Engineer: We start from a 67-residue minibinder against an acyl-CoA thioesterase from Rhodobacterales.

Target: MDDSSPLHLLEIAISFGDCDPAGIVYYPNYFRWFDRCFHSYVAARHGGHDALRRALQSRGLGLVSASGRFRTPGLEGELLRVEMRAVNWSKRTMTLGYIARVGERVVIEGEEVRAIFVEDGAGGIRAGSMEPFREMVDG

Starting design: MDSSPEYPPEKSGKPPTLRIDAEKNPKLFDLLMNGGNSPETREEIKRLQKEEMKKQGLEEFIEYFFR

Here is the predicted structure of the unmutated complex.
């Protein structure tokens, strides 16, 4: 069992509104919870004010792709711990790894690839450098 | 609650994996990331996710995700 602290933690009290009629989390919500965890992580690292707003005022800081490996269903009434376990930077992307669990039971393992989208000067959109954003988050 | 339903494994014995790609399915991506929470939007997301699951070969798991 890896007992290291996660890079970031978001706790979700799974409510009736998060679930289908069988009381099982409506699974698209997991991807929204990963996204929320990411934004919470970014906010926590730079104070969550002017720097974050400037980064979000590019043409987009957003999800390129995501995946979830579904281990066990989450249930109404459970406390879900969404743990960011890895962040890997490249020139133009970041890749994030997540584990969401209830106690010791793993619910879903997630992965995201994100980029910053900027205008290219000809009206098009391209991936920008992650370096300024990485410095804001890590600095 | 004292029961923990499980997803069935793939034929390989691994848990099922769902992937979402902004270029391959931009409508679903936009609804998931930027849409509102109206019942109509939630139903459209559910419909599009079922289509994506079929494209990914996950139809044997559909009823576990959309009961």
């Amino acid at each position: 069992m890896d007992d290291s602290s996660p890079l970031h933690l978001l706790e979700i009290a799974i409510s009736f509104g998060d679930c289908d009629p069988a009381g099982i989390v409506y699974y698209p919500n997991y991807f929204r919870w990963f996204d929320r965890c990411f934004h919470s992580y970014v906010a926590a690292r730079h104070g969550g004010h002017d720097a974050l707003r400037r980064a979000l005022q590019s043409r987009g800081l957003g999800l390129v792709s995501a995946s979830g490996r579904f281990r066990t269903p989450g249930l109404e009434g459970e406390l879900l711990r969404v743990e960011m376990r890895a962040v890997n930077w490249s020139k133009r992307t970041m890749t994030l790894g997540y584990i969401a669990r209830v106690g010791e039971r793993v619910v879903i393992e997630g992965e995201e690839v994100r980029a910053i989208f900027v205008e290219d000067g000809a009206g098009g959109i391209r991936a920008g450098s992650m370096e300024p954003f990485r410095e804001m988050v890590d600095g | 609650m004292d029961s923990s339903p499980e997803y069935p494994p793939e034929k390989s014995g691994k848990p099922p994996t769902l992937r979402i790609d902004a270029e391959k399915n931009p409508k679903l991506f936009d609804l998931l990331m930027n849409g509102g929470n109206s019942p109509e939007t939630r139903e459209e997301i559910k419909r599009l996710q079922k289509e994506e699951m079929k494209k990914q070969g996950l139809e044997e798991f559909i009823e576990y995700f959309f009961r």

How does it sit?

Analyst: Binder residues 16 to 22 run alongside a target strand, forming backbone hydrogen bonds with its Phe70, Gly68, Ala66 and Val64. The binder's Tyr7 lies against the target's Phe70, Thr72 and Pro73, while its helices and tail cover the target's Tyr27, Pro28 and Leu63. All structures and outcomes here are model predictions, untested by experiment.

Engineer: Call the best design so far the template. What do the binder mutations M33R and I45V do to it?

Analyst: They are expected to hurt. Met33 rests on the target's Asp35 and Leu63, whereas arginine only grazes Leu63, despite the acidic partner nearby. The shorter Val45 trades the target's Pro28 for Tyr27. Lost nonpolar contact may be the cost, and the template stays.

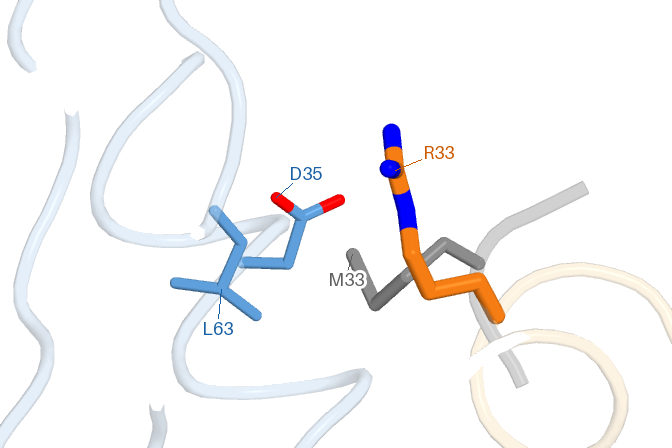
M33R beside the target's Asp35 and Leu63, with the old side chain gray, the new one orange and target residues blue. Each close-up shows one of several predicted models, with close polar atoms joined by dashes; a bond that most other predictions lack is treated as absent in the text.

Engineer: What about T17I with R42H?

Analyst: The predicted effect is negative. Ile17 settles against the target's Arg69, which threonine only brushed. However, Arg42's hydrogen bonds to the target's Gly17 backbone and Tyr26 give way to simple contact between His42 and Tyr26. Histidine's shorter reach may matter.

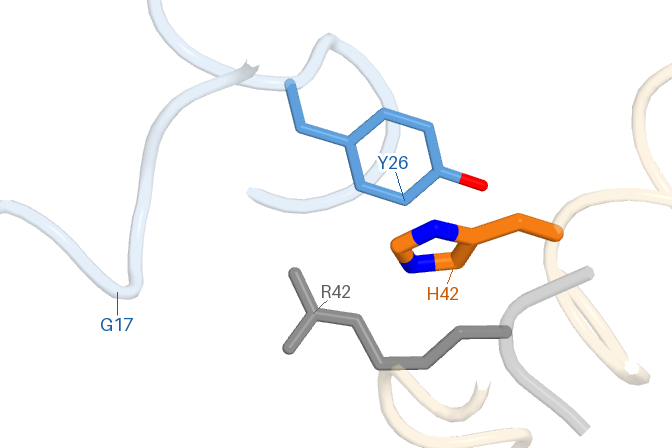
R42H with the target's Gly17 and Tyr26.

Engineer: And M33I with F65V?

Analyst: That pair is predicted to be harmful. Ile33 keeps the target's Leu63 but loses Asp35, and Val65 keeps the target's Tyr27 but loses Phe70. Both branched side chains reach less far, which plausibly outweighs a new contact between the binder's Pro5 and the target's Arg105.

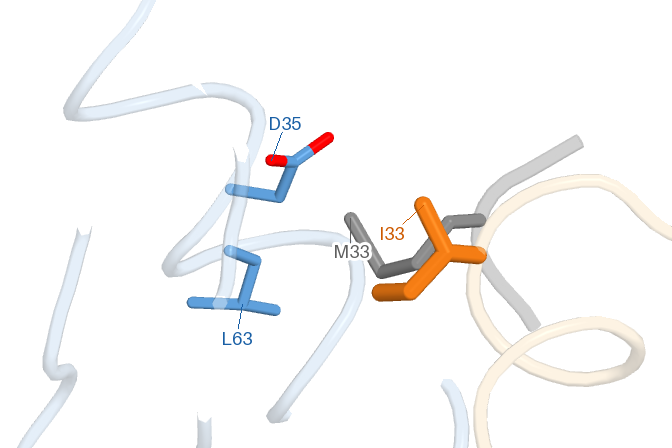
M33I with the target's Asp35 and Leu63.

Engineer: How does Y7F with P15S fare?

Analyst: It is expected to help greatly, and becomes the template. Phe7 lacks tyrosine's hydroxyl but meets the same target residues, Phe70, Thr72 and Pro73. Ser15 keeps the target's Arg69 and releases Arg71, and the binder's Pro5 leaves the target's Pro73. These contacts don't explain the gain, and neither mutation can be credited alone.

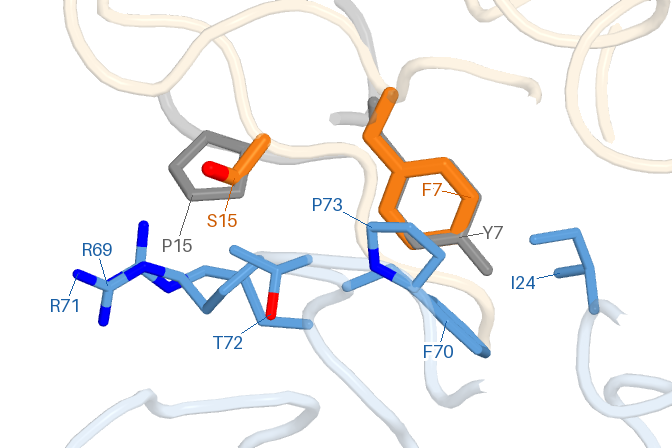
Y7F and P15S with the target's Ile24 and Arg69 through Pro73.

Engineer: What happens with L18F and I20Y?

Analyst: The predicted effect is strongly negative, and no reliable binding arrangement emerges. In the template, Leu18 fits against the target's Tyr27 and Phe70, and Ile20 against its Phe31 and Ala66. Both also pair their backbones with the target strand, so bulky rings might pry the strands apart.

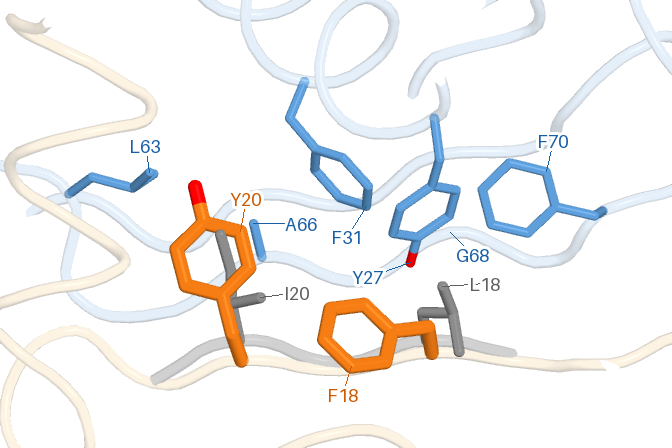
L18F and I20Y among the target's Tyr27, Phe31, Leu63, Ala66, Gly68 and Phe70.

Engineer: And L18Y with D21L?

Analyst: They are expected to hurt badly, with the binder's placement again uncertain. Tyrosine may crowd the space where Leu18 bonds to the target's Gly68, as phenylalanine might. But replacing Asp21 also puts a hydrophobic group where the binder met the target's polar Ser65, so either could be responsible.

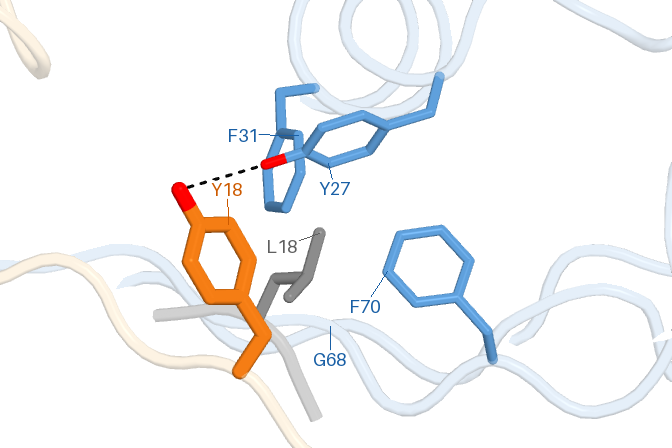
L18Y with the target's Tyr27, Phe31, Gly68 and Phe70.

Engineer: What do R19N and F66L do?

Analyst: They are predicted to be very harmful. Arg19 hydrogen-bonds to the target's Ser65 and lies along Ser67, while the shorter asparagine merely skims Ala66 and Ser67. Leu66 still meets the target's Tyr27, though without an aromatic face. The contacts point more toward position 19, without isolating it.

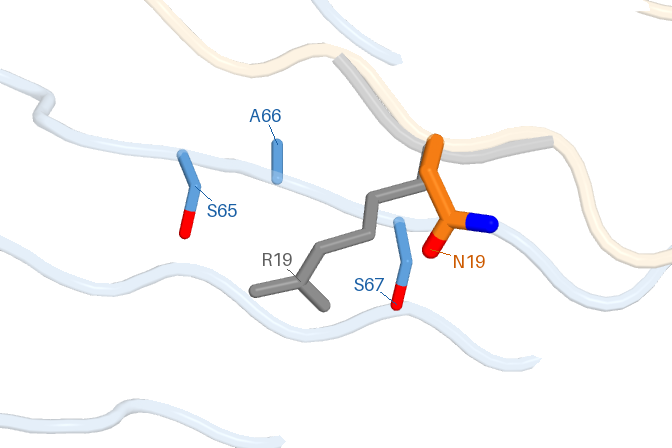
R19N with the target's Ser65, Ala66 and Ser67.

Engineer: How about S15E with F29V?

Analyst: The predicted effect is negative. Glu15 adds salt bridges to the target's Arg69 and Arg71, but Val29 hardly reaches the target's Leu63, which Phe29 covered. The binder's Ile20 also loses the target's Phe31. Exposed charge pairs may not repay lost hydrophobic contact.

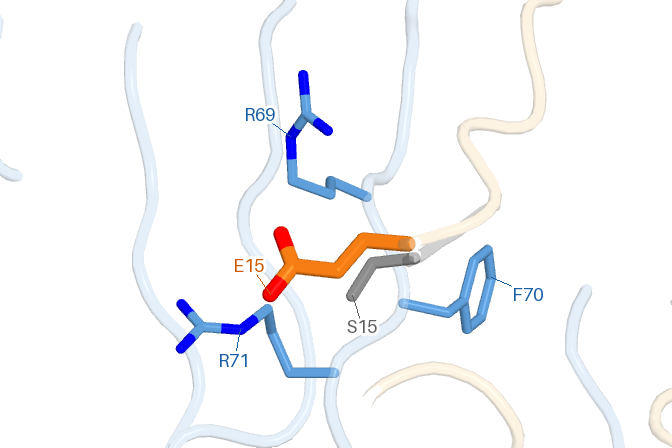
S15E with the target's Arg69, Phe70 and Arg71.

Engineer: And L32V with N34Y?

Analyst: This design is expected to help, and it replaces the template. Leu32 touched the target's Tyr27 and Pro28, while Val32 touches Pro28 and Phe31 and keeps the backbone hydrogen bond to the target's Arg32. Valine may fit this nonpolar spot better. Neither asparagine nor tyrosine at binder position 34 makes lasting target contact, though an indirect contribution is possible.

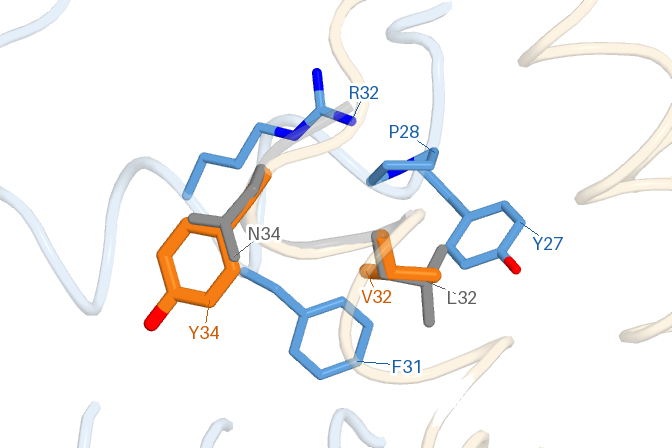
L32V and N34Y with the target's Tyr27, Pro28, Phe31 and Arg32.

Engineer: What follows from R42V with F65M?

Analyst: They are predicted to be harmful. Val42 touches the target's Tyr26, as arginine does in this template, and Met65 retains the target's Tyr27 and Phe70. Elsewhere, the binder's Pro5 gains the target's Leu75 and its Asn37 loses Tyr26. With so little changed, the contacts leave the cause unclear.

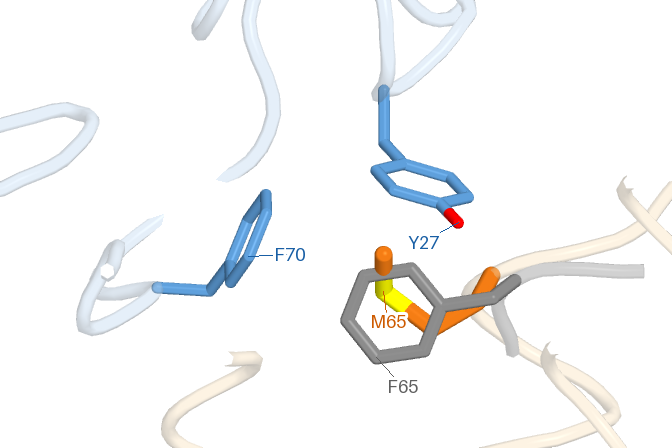
F65M with the target's Tyr27 and Phe70.

Engineer: What about D21N with L28V?

Analyst: They are expected to hurt considerably, and the binder shifts on the target. Asn21 loosens aspartate's contact with the target's Ser65, and Val28 loses leucine's faint contact with the target's Tyr27. Removing a charge or putting a branched residue in a helix could disturb the binder's own shape, but that is inference.

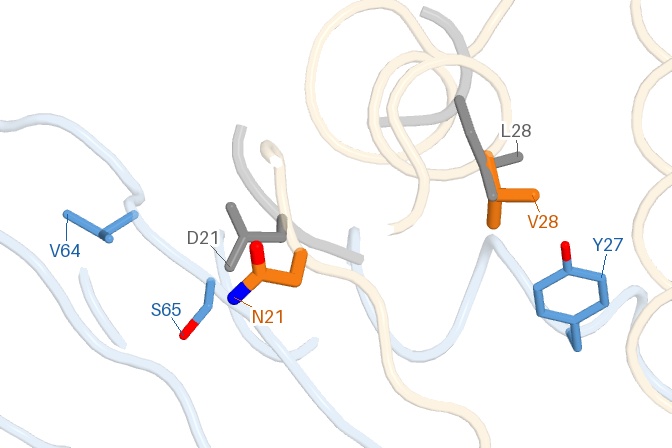
D21N and L28V with the target's Tyr27, Val64 and Ser65.

Engineer: And F29H with F65Y?

Analyst: The predicted effect is strongly negative. His29 hydrogen-bonds to the backbone of the target's Leu63, replacing phenylalanine's nonpolar contact. Tyr65 keeps the target's Tyr27 and Phe70 but brings a hydroxyl, and the binder's Arg67 picks up the target's Ile24. Both mutations add polarity at hydrophobic sites, where shedding water may be costly.

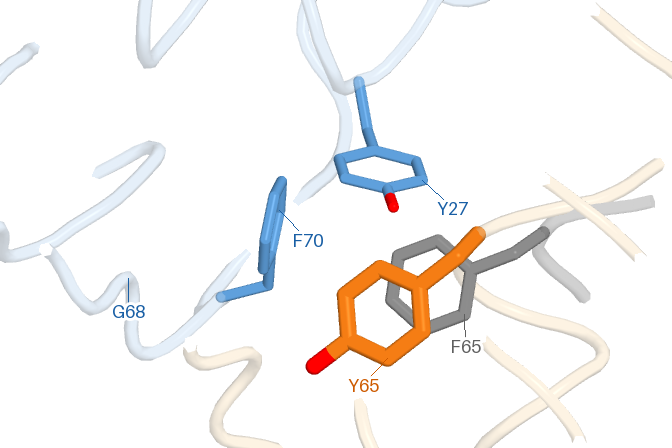
F65Y with the target's Tyr27, Gly68 and Phe70.

Engineer: How do F7W and I20V compare with the template?

Analyst: They are predicted to be harmless but no improvement, so neither is kept. Trp7 covers the target's Phe70 through Pro73, as phenylalanine does, and adds a hydrogen bond to Arg71's backbone. Val20 loses the target's Phe31 but stays paired with Ala66. Both may be tolerated, or their effects may cancel.

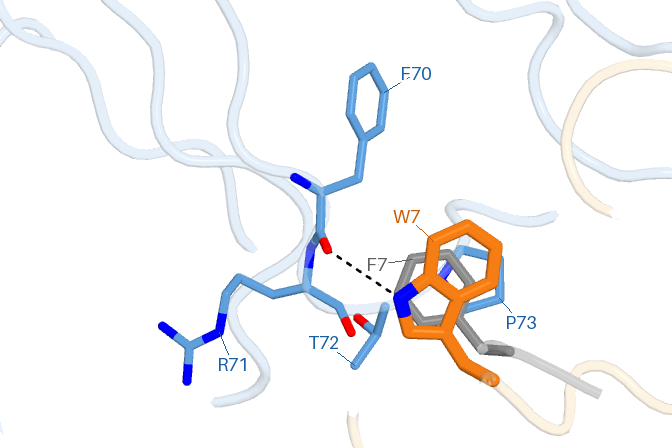
F7W with the target's Phe70, Arg71, Thr72 and Pro73.

Engineer: And P9E with G36D?

Analyst: The predicted effect is about neutral, leaving the template in place. Glu9 forms a salt bridge with the target's Arg71, where proline had no stable contact. Asp36 gives up glycine's backbone bond to the target's Arg32, but the binder's Gly35 takes it over. The binder's Asn37 loses the target's Tyr26, so gains and losses may balance.

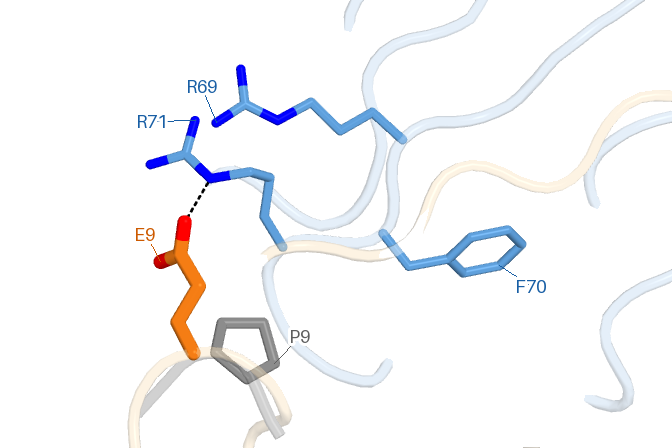
P9E with the target's Arg69, Phe70 and Arg71.

Engineer: What do I20Q and V32S do?

Analyst: They are expected to hurt severely, and the binder has no dependable position on the target. The template's Ile20 and Val32 both lean on the target's Phe31, as well as its Ala66 and Pro28 respectively. Two polar replacements probably deprive that patch of its hydrophobic cover.

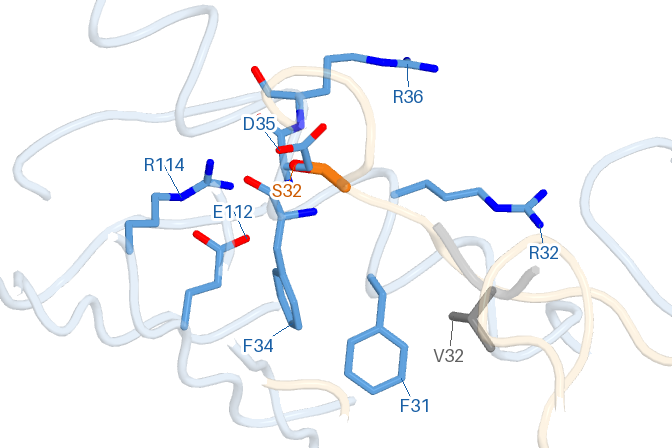
V32S laid onto the earlier design's pose, near the target's Phe31, Arg32, Phe34, Asp35 and Arg36.

Engineer: How about F7W with P9D?

Analyst: They are predicted to make little difference and are not adopted. Trp7 meets the same target stretch as phenylalanine, Phe70 through Pro73, this time without the hydrogen bond. Asp9, like proline, makes no persistent target contact. The site seems to accept either ring.

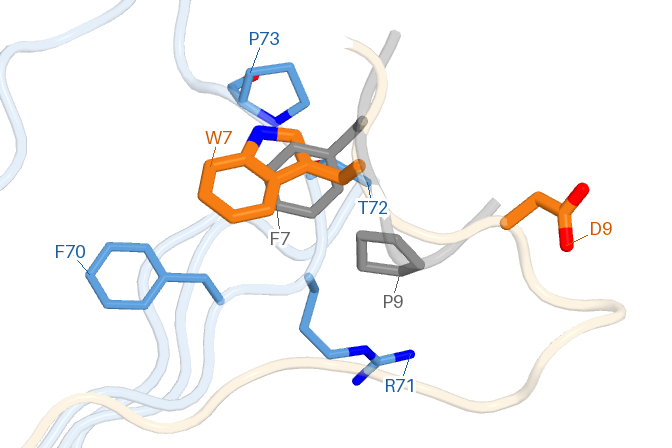
F7W and P9D with the target's Phe70 through Pro73.

Engineer: And G36A with F66V?

Analyst: The predicted effect is negative. Ala36 loses glycine's bond to the target's Arg32, and the binder's Asn37 loses both Arg32 and Tyr26, although the backbones of binder Met33 and Gly35 now bond to that arginine. Val66 scarcely reaches the target's Tyr27, which phenylalanine covered. The rearranged loop or the missing ring could be the cost.

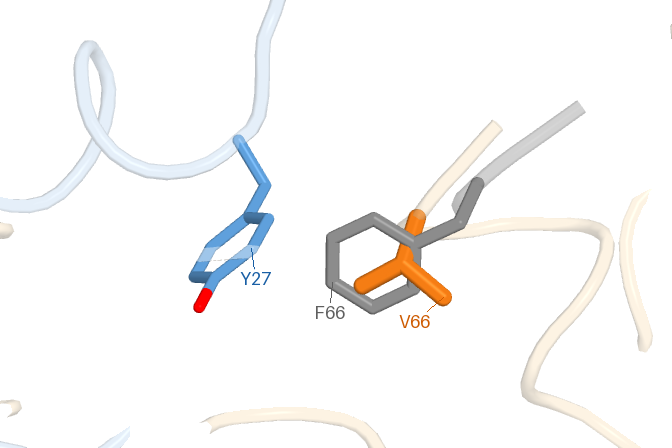
F66V with the target's Tyr27.

Engineer: Which design is best overall?

Analyst: The template carrying Y7F, P15S, L32V and N34Y. It is predicted to be far better than the start, and its interface is modelled with confidence.

Final design: MDSSPEFPPEKSGKSPTLRIDAEKNPKLFDLVMYGGNSPETREEIKRLQKEEMKKQGLEEFIEYFFR

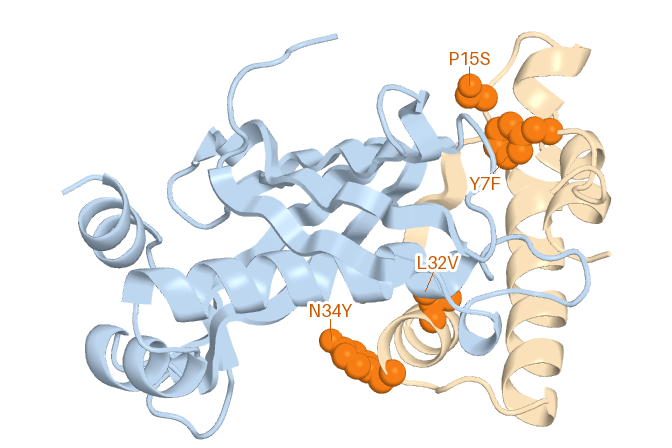
The final complex, with the target pale blue, the binder pale orange and side chains that differ from the start as orange spheres.

Engineer: So what does this target want from a binder?

Analyst: The predictions favor a strand paired with the target's Val64 through Phe70, with aliphatic side chains facing the hydrophobic patch: leucine at binder position 18, and isoleucine or possibly valine at 20. The binder's Arg19 and Asp21 are worth keeping opposite the target's Ser67 and Ser65.

Around that strand, they favor phenylalanine or tryptophan at binder position 7 against the target's Phe70 through Pro73, the binder's Phe29 and Met33 over the target's Leu63, and its Val32 on the target's Pro28 and Phe31. The binder's Phe65 and Phe66 cover the target's Tyr27, its Arg42 meets Tyr26, and backbone groups around its Val32 and Gly36 hold the target's Arg32.

Since mutations come in pairs, individual preferences remain inferences. The predictions argue against rings at binder positions 18 and 20, polar groups at 20, 29, 32 and 65, and smaller side chains at 29, 65 and 66. Designs that add salt bridges to the target's Arg69 or Arg71 show no predicted net gain, so preserve the strand pairing and hydrophobic fit first.